The target was the molybdopterin synthase sulfur carrier subunit from Gammaproteobacteria.

Target sequence: MKANQIHIRFFASLREAVGCAELVQPLSEACQAADLLTMLANRKELAAVDFAERNLLVAINQQLAGWQDWVTPGDEVAFFPPVTGG

Starting nanobody, numbered sequentially along the chain: QVQLQESGGGLVQAGGSLRLSCAASRSSISNYVVNWYRQPPGMQRELVATIILGDRTDYADSVKGRFTISRDRARNTVYLQMNSLKPEDTGVYYCNAEDIRGPVEDAYDYWGQGTQVTVSS

Here is the predicted structure of the unmutated complex.
Amino acid sequence: MKANQIHIRFFASLREAVGCAELVQPLSEACQAADLLTMLANRKELAAVDFAERNLLVAINQQLAGWQDWVTPGDEVAFFPPVTGG
Amino acid sequence: QVQLQESGGGLVQAGGSLRLSCAASRSSISNYVVNWYRQPPGMQRELVATIILGDRTDYADSVKGRFTISRDRARNTVYLQMNSLKPEDTGVYYCNAEDIRGPVEDAYDYWGQGTQVTVSS
Repeated sequence: MKANQIHIRFFASLREAVGCAELVQPLSEACQAADLLTMLANRKELAAVDFAERNLLVAINQQLAGWQDWVTPGDEVAFFPPVTGG
Repeated sequence: QVQLQESGGGLVQAGGSLRLSCAASRSSISNYVVNWYRQPPGMQRELVATIILGDRTDYADSVKGRFTISRDRARNTVYLQMNSLKPEDTGVYYCNAEDIRGPVEDAYDYWGQGTQVTVSS
């Protein structure tokens, strides 16, 4: 089996909602961060979490990113809960 | 490995204010998502406030508008300003830090020891 995958991290209230701090997502070719979120929303173990309900933040390899930015096999992708004013 | 030390808890009358501090050592607090949790008497620990990259914040509904989380990078410290305190805010408050700089093979997060907050009516 090839190691074509990405590592996904969940933080803060999103981590609480998901029930785990990380998981592995198979990915053989690059995709946009928005497409990745769609893939995650279709996983059975994540069905109770509505990823599309709010403007989550995404980081790719420790840098905040946009939903149009590309994710490639081997990347680490982090998701954060929606921001509120501080 | 980051180490966290909470302080600033105490006894306060309802309607009062407290500021909690979470002082970090052995690593820069800027490398972490920092959370405040609380554990009310006889209840499970619950997430109260979060500060993430770019000092963006999120709050539990029960504390929105009353609590403010902030980060002081020069002092390597995260604060929780708690205003308009209510008796139901009573509990042990814990600081929690989640490392954002790659995989955490042995631990995903780090906890302080907790600081007691008691709000009398």

Nothing here was measured experimentally; all structures and binding effects are computational predictions.

The first trial made R56A/Y108F, which lowered predicted binding relative to the starting design. The binder's R56, in CDR2, had rested against target L57 and V83, while its Y108, in CDR3, had contacted target A21 and E22 and hydrogen-bonded to the latter. Alanine removes most of a side chain and phenylalanine removes a hydroxyl. Either loss could have mattered, but the variant could not be placed reliably on the target.

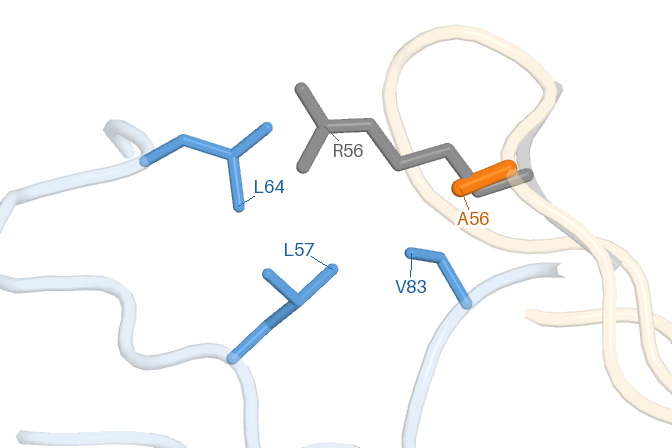
R56A near target L57, L64 and V83, with the old side chain gray, the new one orange and target residues blue. The close-ups each come from a single predicted structure, whose polar contacts are dashed; the text counts only contacts that most of the models share.

The R56K/E98P variant showed much poorer predicted binding. The binder's E98, in CDR3, had lain against target F11 and R15, hydrogen-bonded to the backbone of A12 and formed a salt bridge with R15. Proline can supply neither polar interaction, which may explain the lack of a dependable pose, although lysine at 56 could also have contributed.

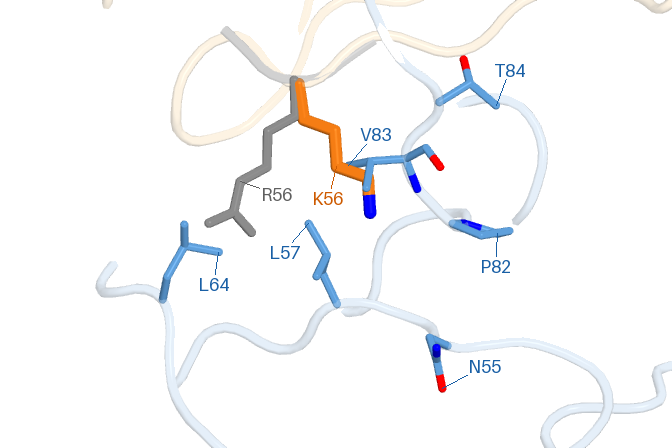
R56K laid onto the earlier pose, near target L57, L64 and V83.

The E98M/P103H/Y108T variant was predicted to be a far weaker binder than the working design, and its placement was uncertain. Methionine kept a long side chain at binder position 98 but gave up the charge that paired with target R15, while threonine removed the ring at 108. The binder's P103, also in CDR3, had only grazed target R9 and E76.

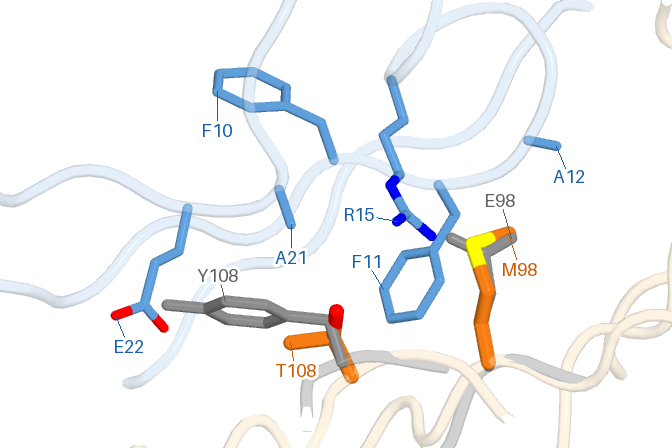
E98M and Y108T laid onto the earlier pose, near target F11, R15, A21 and E22.

Next came I52D/E98D, a large predicted regression with no trustworthy pose. The binder's I52, in CDR2, had sat against target F80 and V83, a nonpolar surface where burying a carboxylate should be costly. Aspartate at 98 kept the negative charge but may have been too short to reach both target A12 and R15.

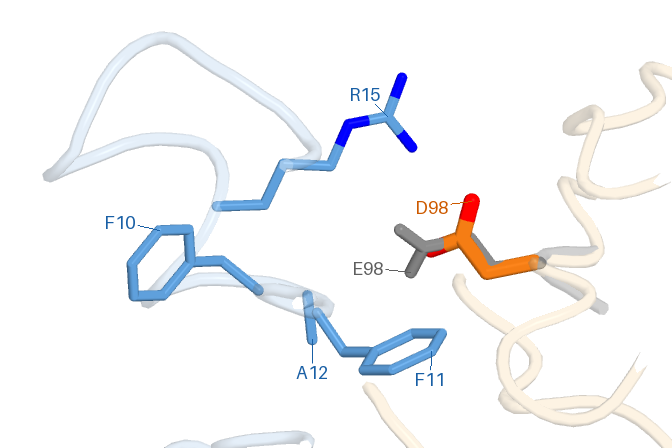
E98D laid onto the earlier pose, near target F11, A12 and R15.

Judged against the working design, V33L/Y108K sharply diminished predicted binding. The binder's V33, in CDR1, had nestled against target F11 and F80, where the longer leucine might have been crowded. Lysine replaced the aromatic ring at 108 with a flexible, charged chain. No convincing complex emerged to separate these possibilities.

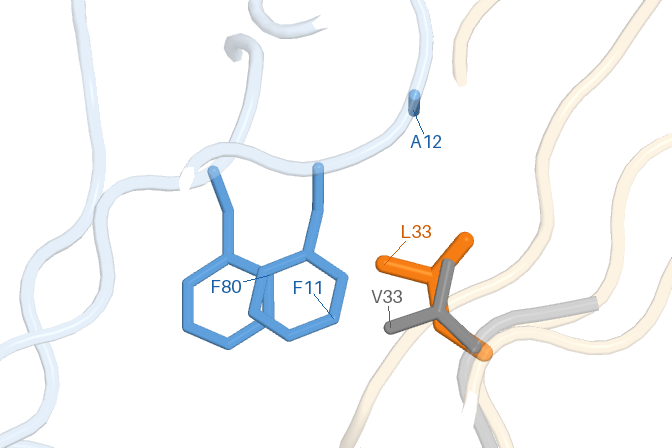
V33L near target F11, A12 and F80.

The L53F/D109Q variant showed better predicted binding and became the working design. In CDR2, the binder's F53 kept leucine's contacts with target L64 and F80 and also reached L57, which binder R56 stopped touching. A broad ring plausibly covered this hydrophobic patch more fully. In CDR3, Q109 lay against target R15 where aspartate had formed a salt bridge, so that particular charge pair appeared dispensable.

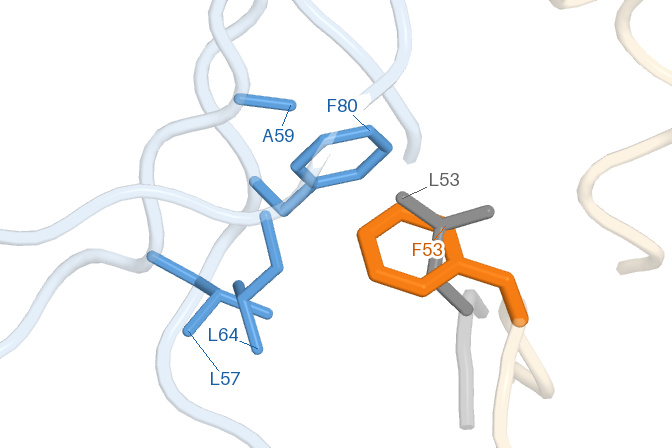
L53F among target L57, A59, L64 and F80.

The I100L/G102A/P103S variant, altered entirely within CDR3, was predicted to be a stronger binder and was carried forward. The binder's L100 retained isoleucine's contact with target F11 and extended to F80, perhaps because leucine branches farther from the backbone. Binder G102 and P103 had only brushed the target around R9, and their replacements made no persistent contact. They may still have changed the loop's shape, so leucine could not take sole credit.

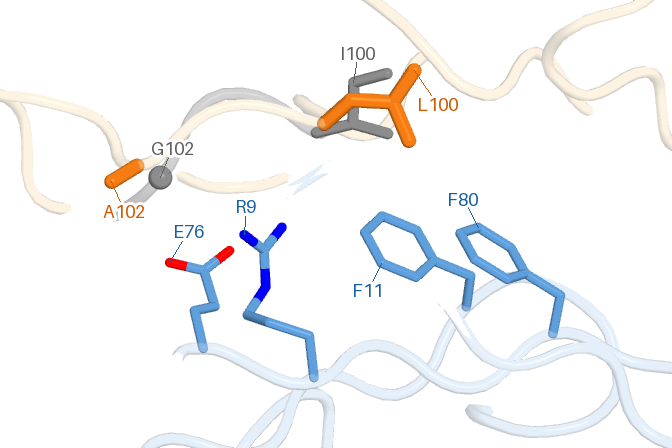
I100L and G102A near target R9, F11, E76 and F80.

With I52M/R101I, predicted binding fell far below the working design, and no reliable pose was found. The binder's I52 had met target F80 and V83, and its R101, in CDR3, had leaned on target Q62. Methionine is nonpolar but more flexible than isoleucine and may have fitted less snugly, while a short, branched residue at 101 may have suited the polar glutamine poorly.

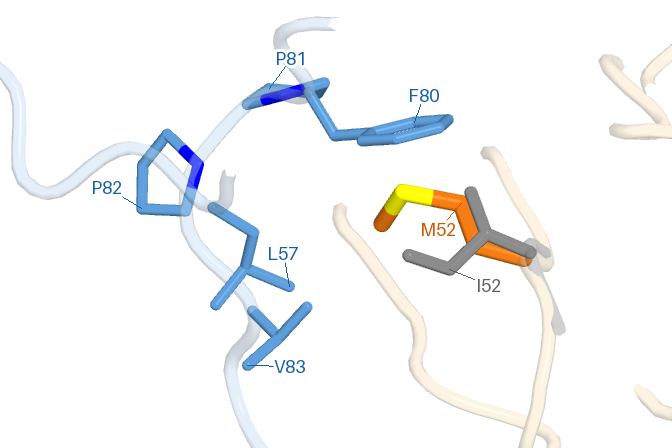
I52M near target L57, F80 and V83.

Compared with the working design, F53L/A102G/Y108K reduced predicted binding. By now the binder's F53 contacted target L64 and F80, and leucine did the same. Glycine at 102 skimmed target R9, Q62 and E76, where alanine had made no lasting contact. The clearest loss was at binder position 108: tyrosine had lain against target R9 and E22, hydrogen-bonding to E22, whereas lysine held on to neither. A positive charge was evidently no ready substitute for the ring, even beside a glutamate.

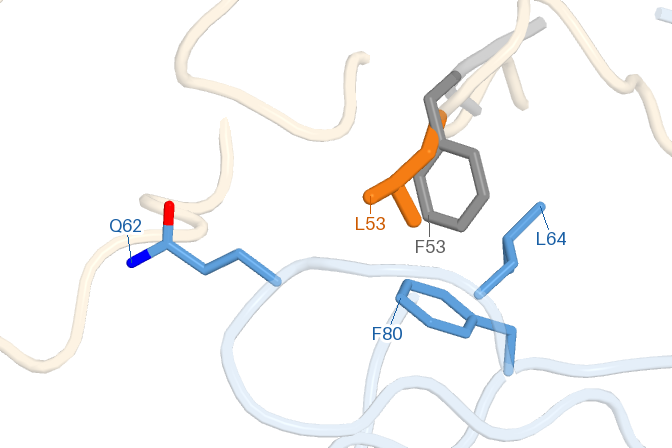
F53L near target Q62, L64 and F80.

The R56I/Y108K variant showed far poorer predicted binding and no credible pose. The binder's R56 had been resting on target V83, and Y108 on target R9 and E22. Because Y108K had still allowed a pose in the previous trial, isoleucine at 56 probably added to the damage, despite seeming a natural partner for valine.

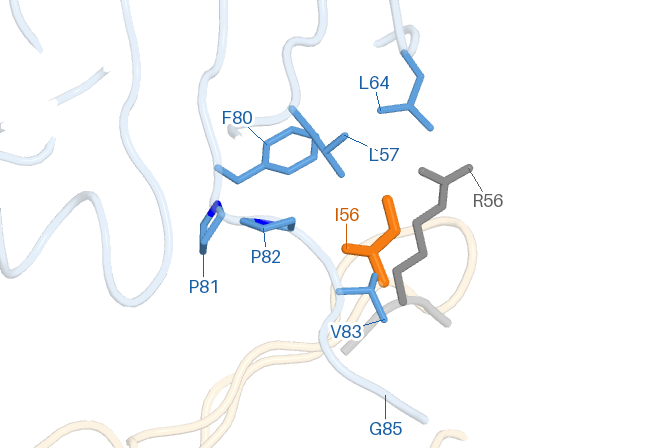
R56I near target L57, F80 and V83.

The D99P/R101K variant was predicted to be a much stronger binder and became the working design. In CDR3, the binder's P99 preserved aspartate's backbone hydrogen bond to target R9, and K101 touched target Q62 as arginine had. Elsewhere, binder A102 came to rest on target R9, and Y108 gained contact with target A21 while losing its hydrogen bond to E22. These modest shifts did not explain so large a gain. Proline may have stiffened the loop in a favorable shape, though it was not tested apart from the lysine.

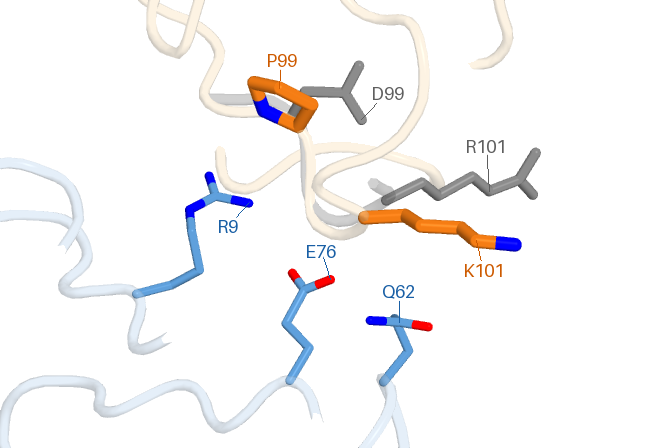
R101K and D99P near target R9, Q62 and E76.

The trial of F53E/L100S gave a steep predicted decline. The binder's E53 lost phenylalanine's hold on target L64 and F80, and S100 merely grazed target F11 where leucine had pressed on F80. Binder K101, A102 and Y108 also lost contacts with target Q62 or R9. New hydrogen bonds, from binder T57 to target T84 and binder D58 to target S13, did not compensate, suggesting that hydrophobic coverage around F80 mattered more.

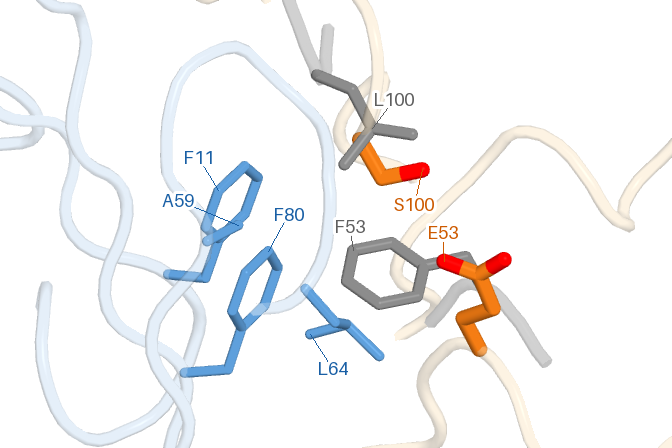
L100S and F53E near target F11, A59, L64 and F80.

Relative to the working design, R56N/Y108H greatly diminished predicted binding. The binder's N56 kept arginine's contact with target V83 and added F80, but H108 maintained none of tyrosine's contacts with target R9, A21 and E22. Binder I52 also slipped off target V83, and Q109 off target R15, although binder F53 and D58 picked up contacts. The smaller, more polar ring may have been unable to span tyrosine's site.

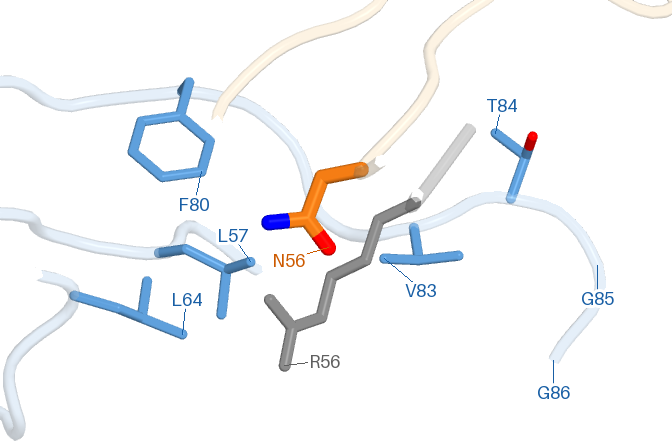
R56N near target F80, V83 and T84.

The P99D/A102G variant, which restored starting residues, showed poorer predicted binding. The binder's backbone at 99 still hydrogen-bonded to target R9. However, A102 had been lying against R9 with a backbone hydrogen bond to target E76, and glycine only skimmed that area. Binder K101 left target Q62, while Y108 gave up target A21 and regained its hydrogen bond to E22. Both mutations allow more backbone freedom, consistent with a benefit from a stiffer CDR3.

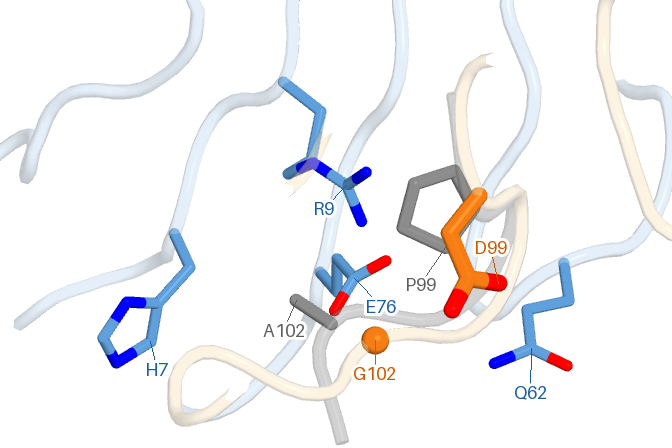
A102G and P99D near target R9, Q62 and E76.

The N35F/N96W variant was predicted to bind far more weakly and could not be positioned with confidence. The binder's N35, in CDR1, had lightly touched target A12 and R15, and its N96, in CDR3, had just reached R15. Light contact need not mean spare room, and these bulky rings may have crowded the interface or disturbed the nanobody itself.

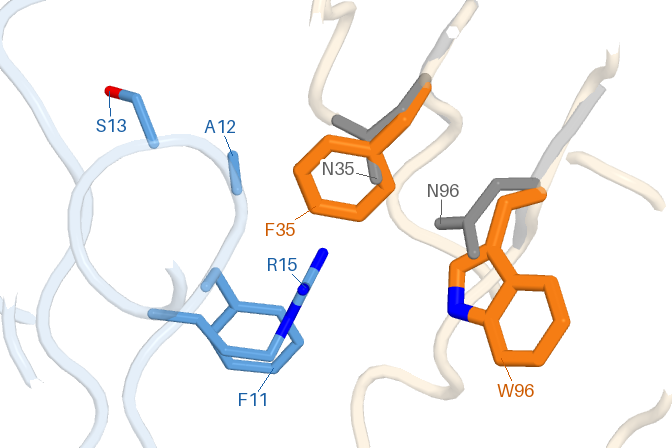
N35F and N96W laid onto the earlier pose, near target F11, A12, S13 and R15.

For V33N/G54T/R56E, the prediction was a large setback, with no well-defined complex. Asparagine put a polar amide where the binder's V33 had met target F11 and F80. In CDR2, threonine added bulk where G54 had skirted target G86, and glutamate reversed the charge of R56 beside target V83. Any of these could have been responsible.

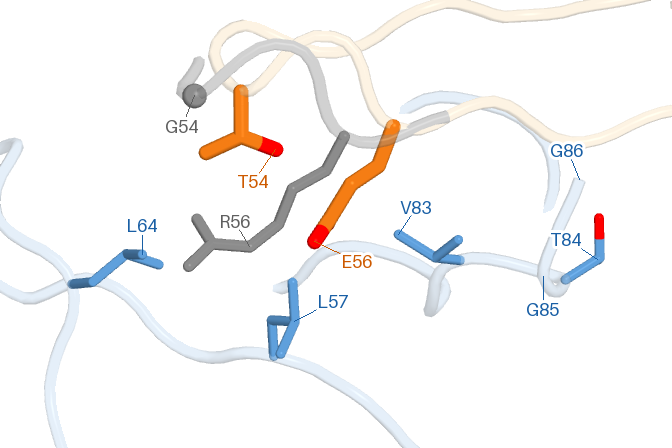
R56E and G54T near target V83, T84, G85 and G86.

Judged against the working design, I52L/D55N cut predicted binding severely. The binder's L52 kept target F80 but exchanged V83 for F11, and N55, in CDR2, lost aspartate's faint contact with target T84 and G86. Despite some gains elsewhere, binder V33 left target F80, F53 left target L64, and E98 lost its hydrogen bond to target A12. Moving the branch point at 52 may have shifted the whole cluster, though D55N could have contributed.

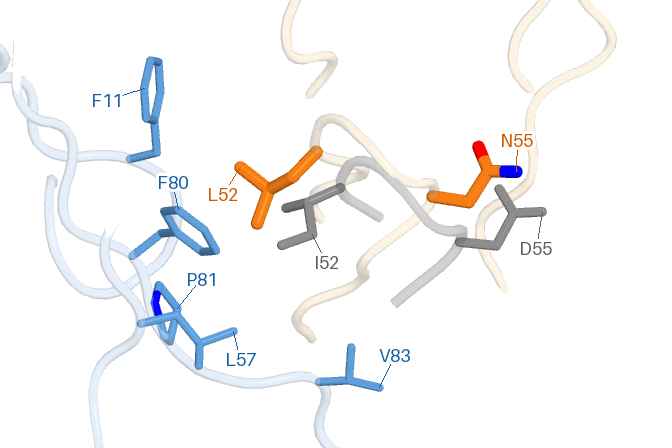
I52L and D55N near target F11, F80 and V83.

The E98Y/A102W variant showed much poorer predicted binding and no dependable pose. Tyrosine removed the carboxylate through which the binder's E98 had engaged target A12 and R15. Tryptophan placed a large ring where binder A102 had fitted closely against target R9 and E76, so both lost charge pairing and crowding were plausible causes.

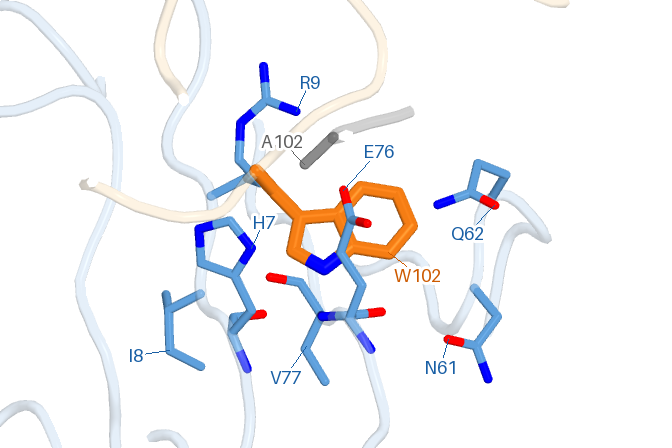
A102W laid onto the earlier pose, near target H7, R9, Q62 and E76.

The best design overall carried L53F/D99P/I100L/R101K/G102A/P103S/D109Q. It was predicted to bind far better than the starting nanobody, with a confidently modelled interface.

Final sequence: QVQLQESGGGLVQAGGSLRLSCAASRSSISNYVVNWYRQPPGMQRELVATIIFGDRTDYADSVKGRFTISRDRARNTVYLQMNSLKPEDTGVYYCNAEPLKASVEDAYQYWGQGTQVTVSS

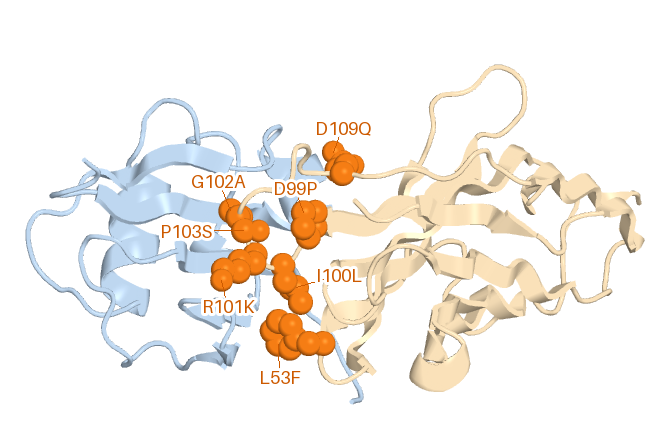
The final complex, with the target pale blue, the binder pale orange and side chains that differ from the start shown as orange spheres.

For this target, the predictions favored close hydrophobic packing over its F11, L64, F80 and V83, supplied by binder V33, I52, F53 and L100. Shape seemed to matter alongside hydrophobicity, with compact, beta-branched side chains preferred at 33 and 52, an aromatic ring at 53 and leucine at 100. The predictions also favored glutamate at binder position 98 to engage target A12 and R15, tyrosine at 108 to cover target R9, A21 and E22, and arginine at 56 against target V83.

Along the target's R9, Q62 and E76, the preferred CDR3 combined proline at 99, lysine at 101 and a small alanine at 102, while neutral glutamine at 109 sufficed beside target R15. In support, binder Y37 hydrogen-bonded to target R15 and E16, L47 and T50 covered target A12, and T57 paired its backbone with target T84.

The predictions argued against polar or charged residues in the hydrophobic cluster, bulky rings at binder positions 35, 96 and 102, and even conservative replacements at 52, 56, 98 and 108. Since every trial combined mutations, these preferences were better supported as combinations than as rules for single positions.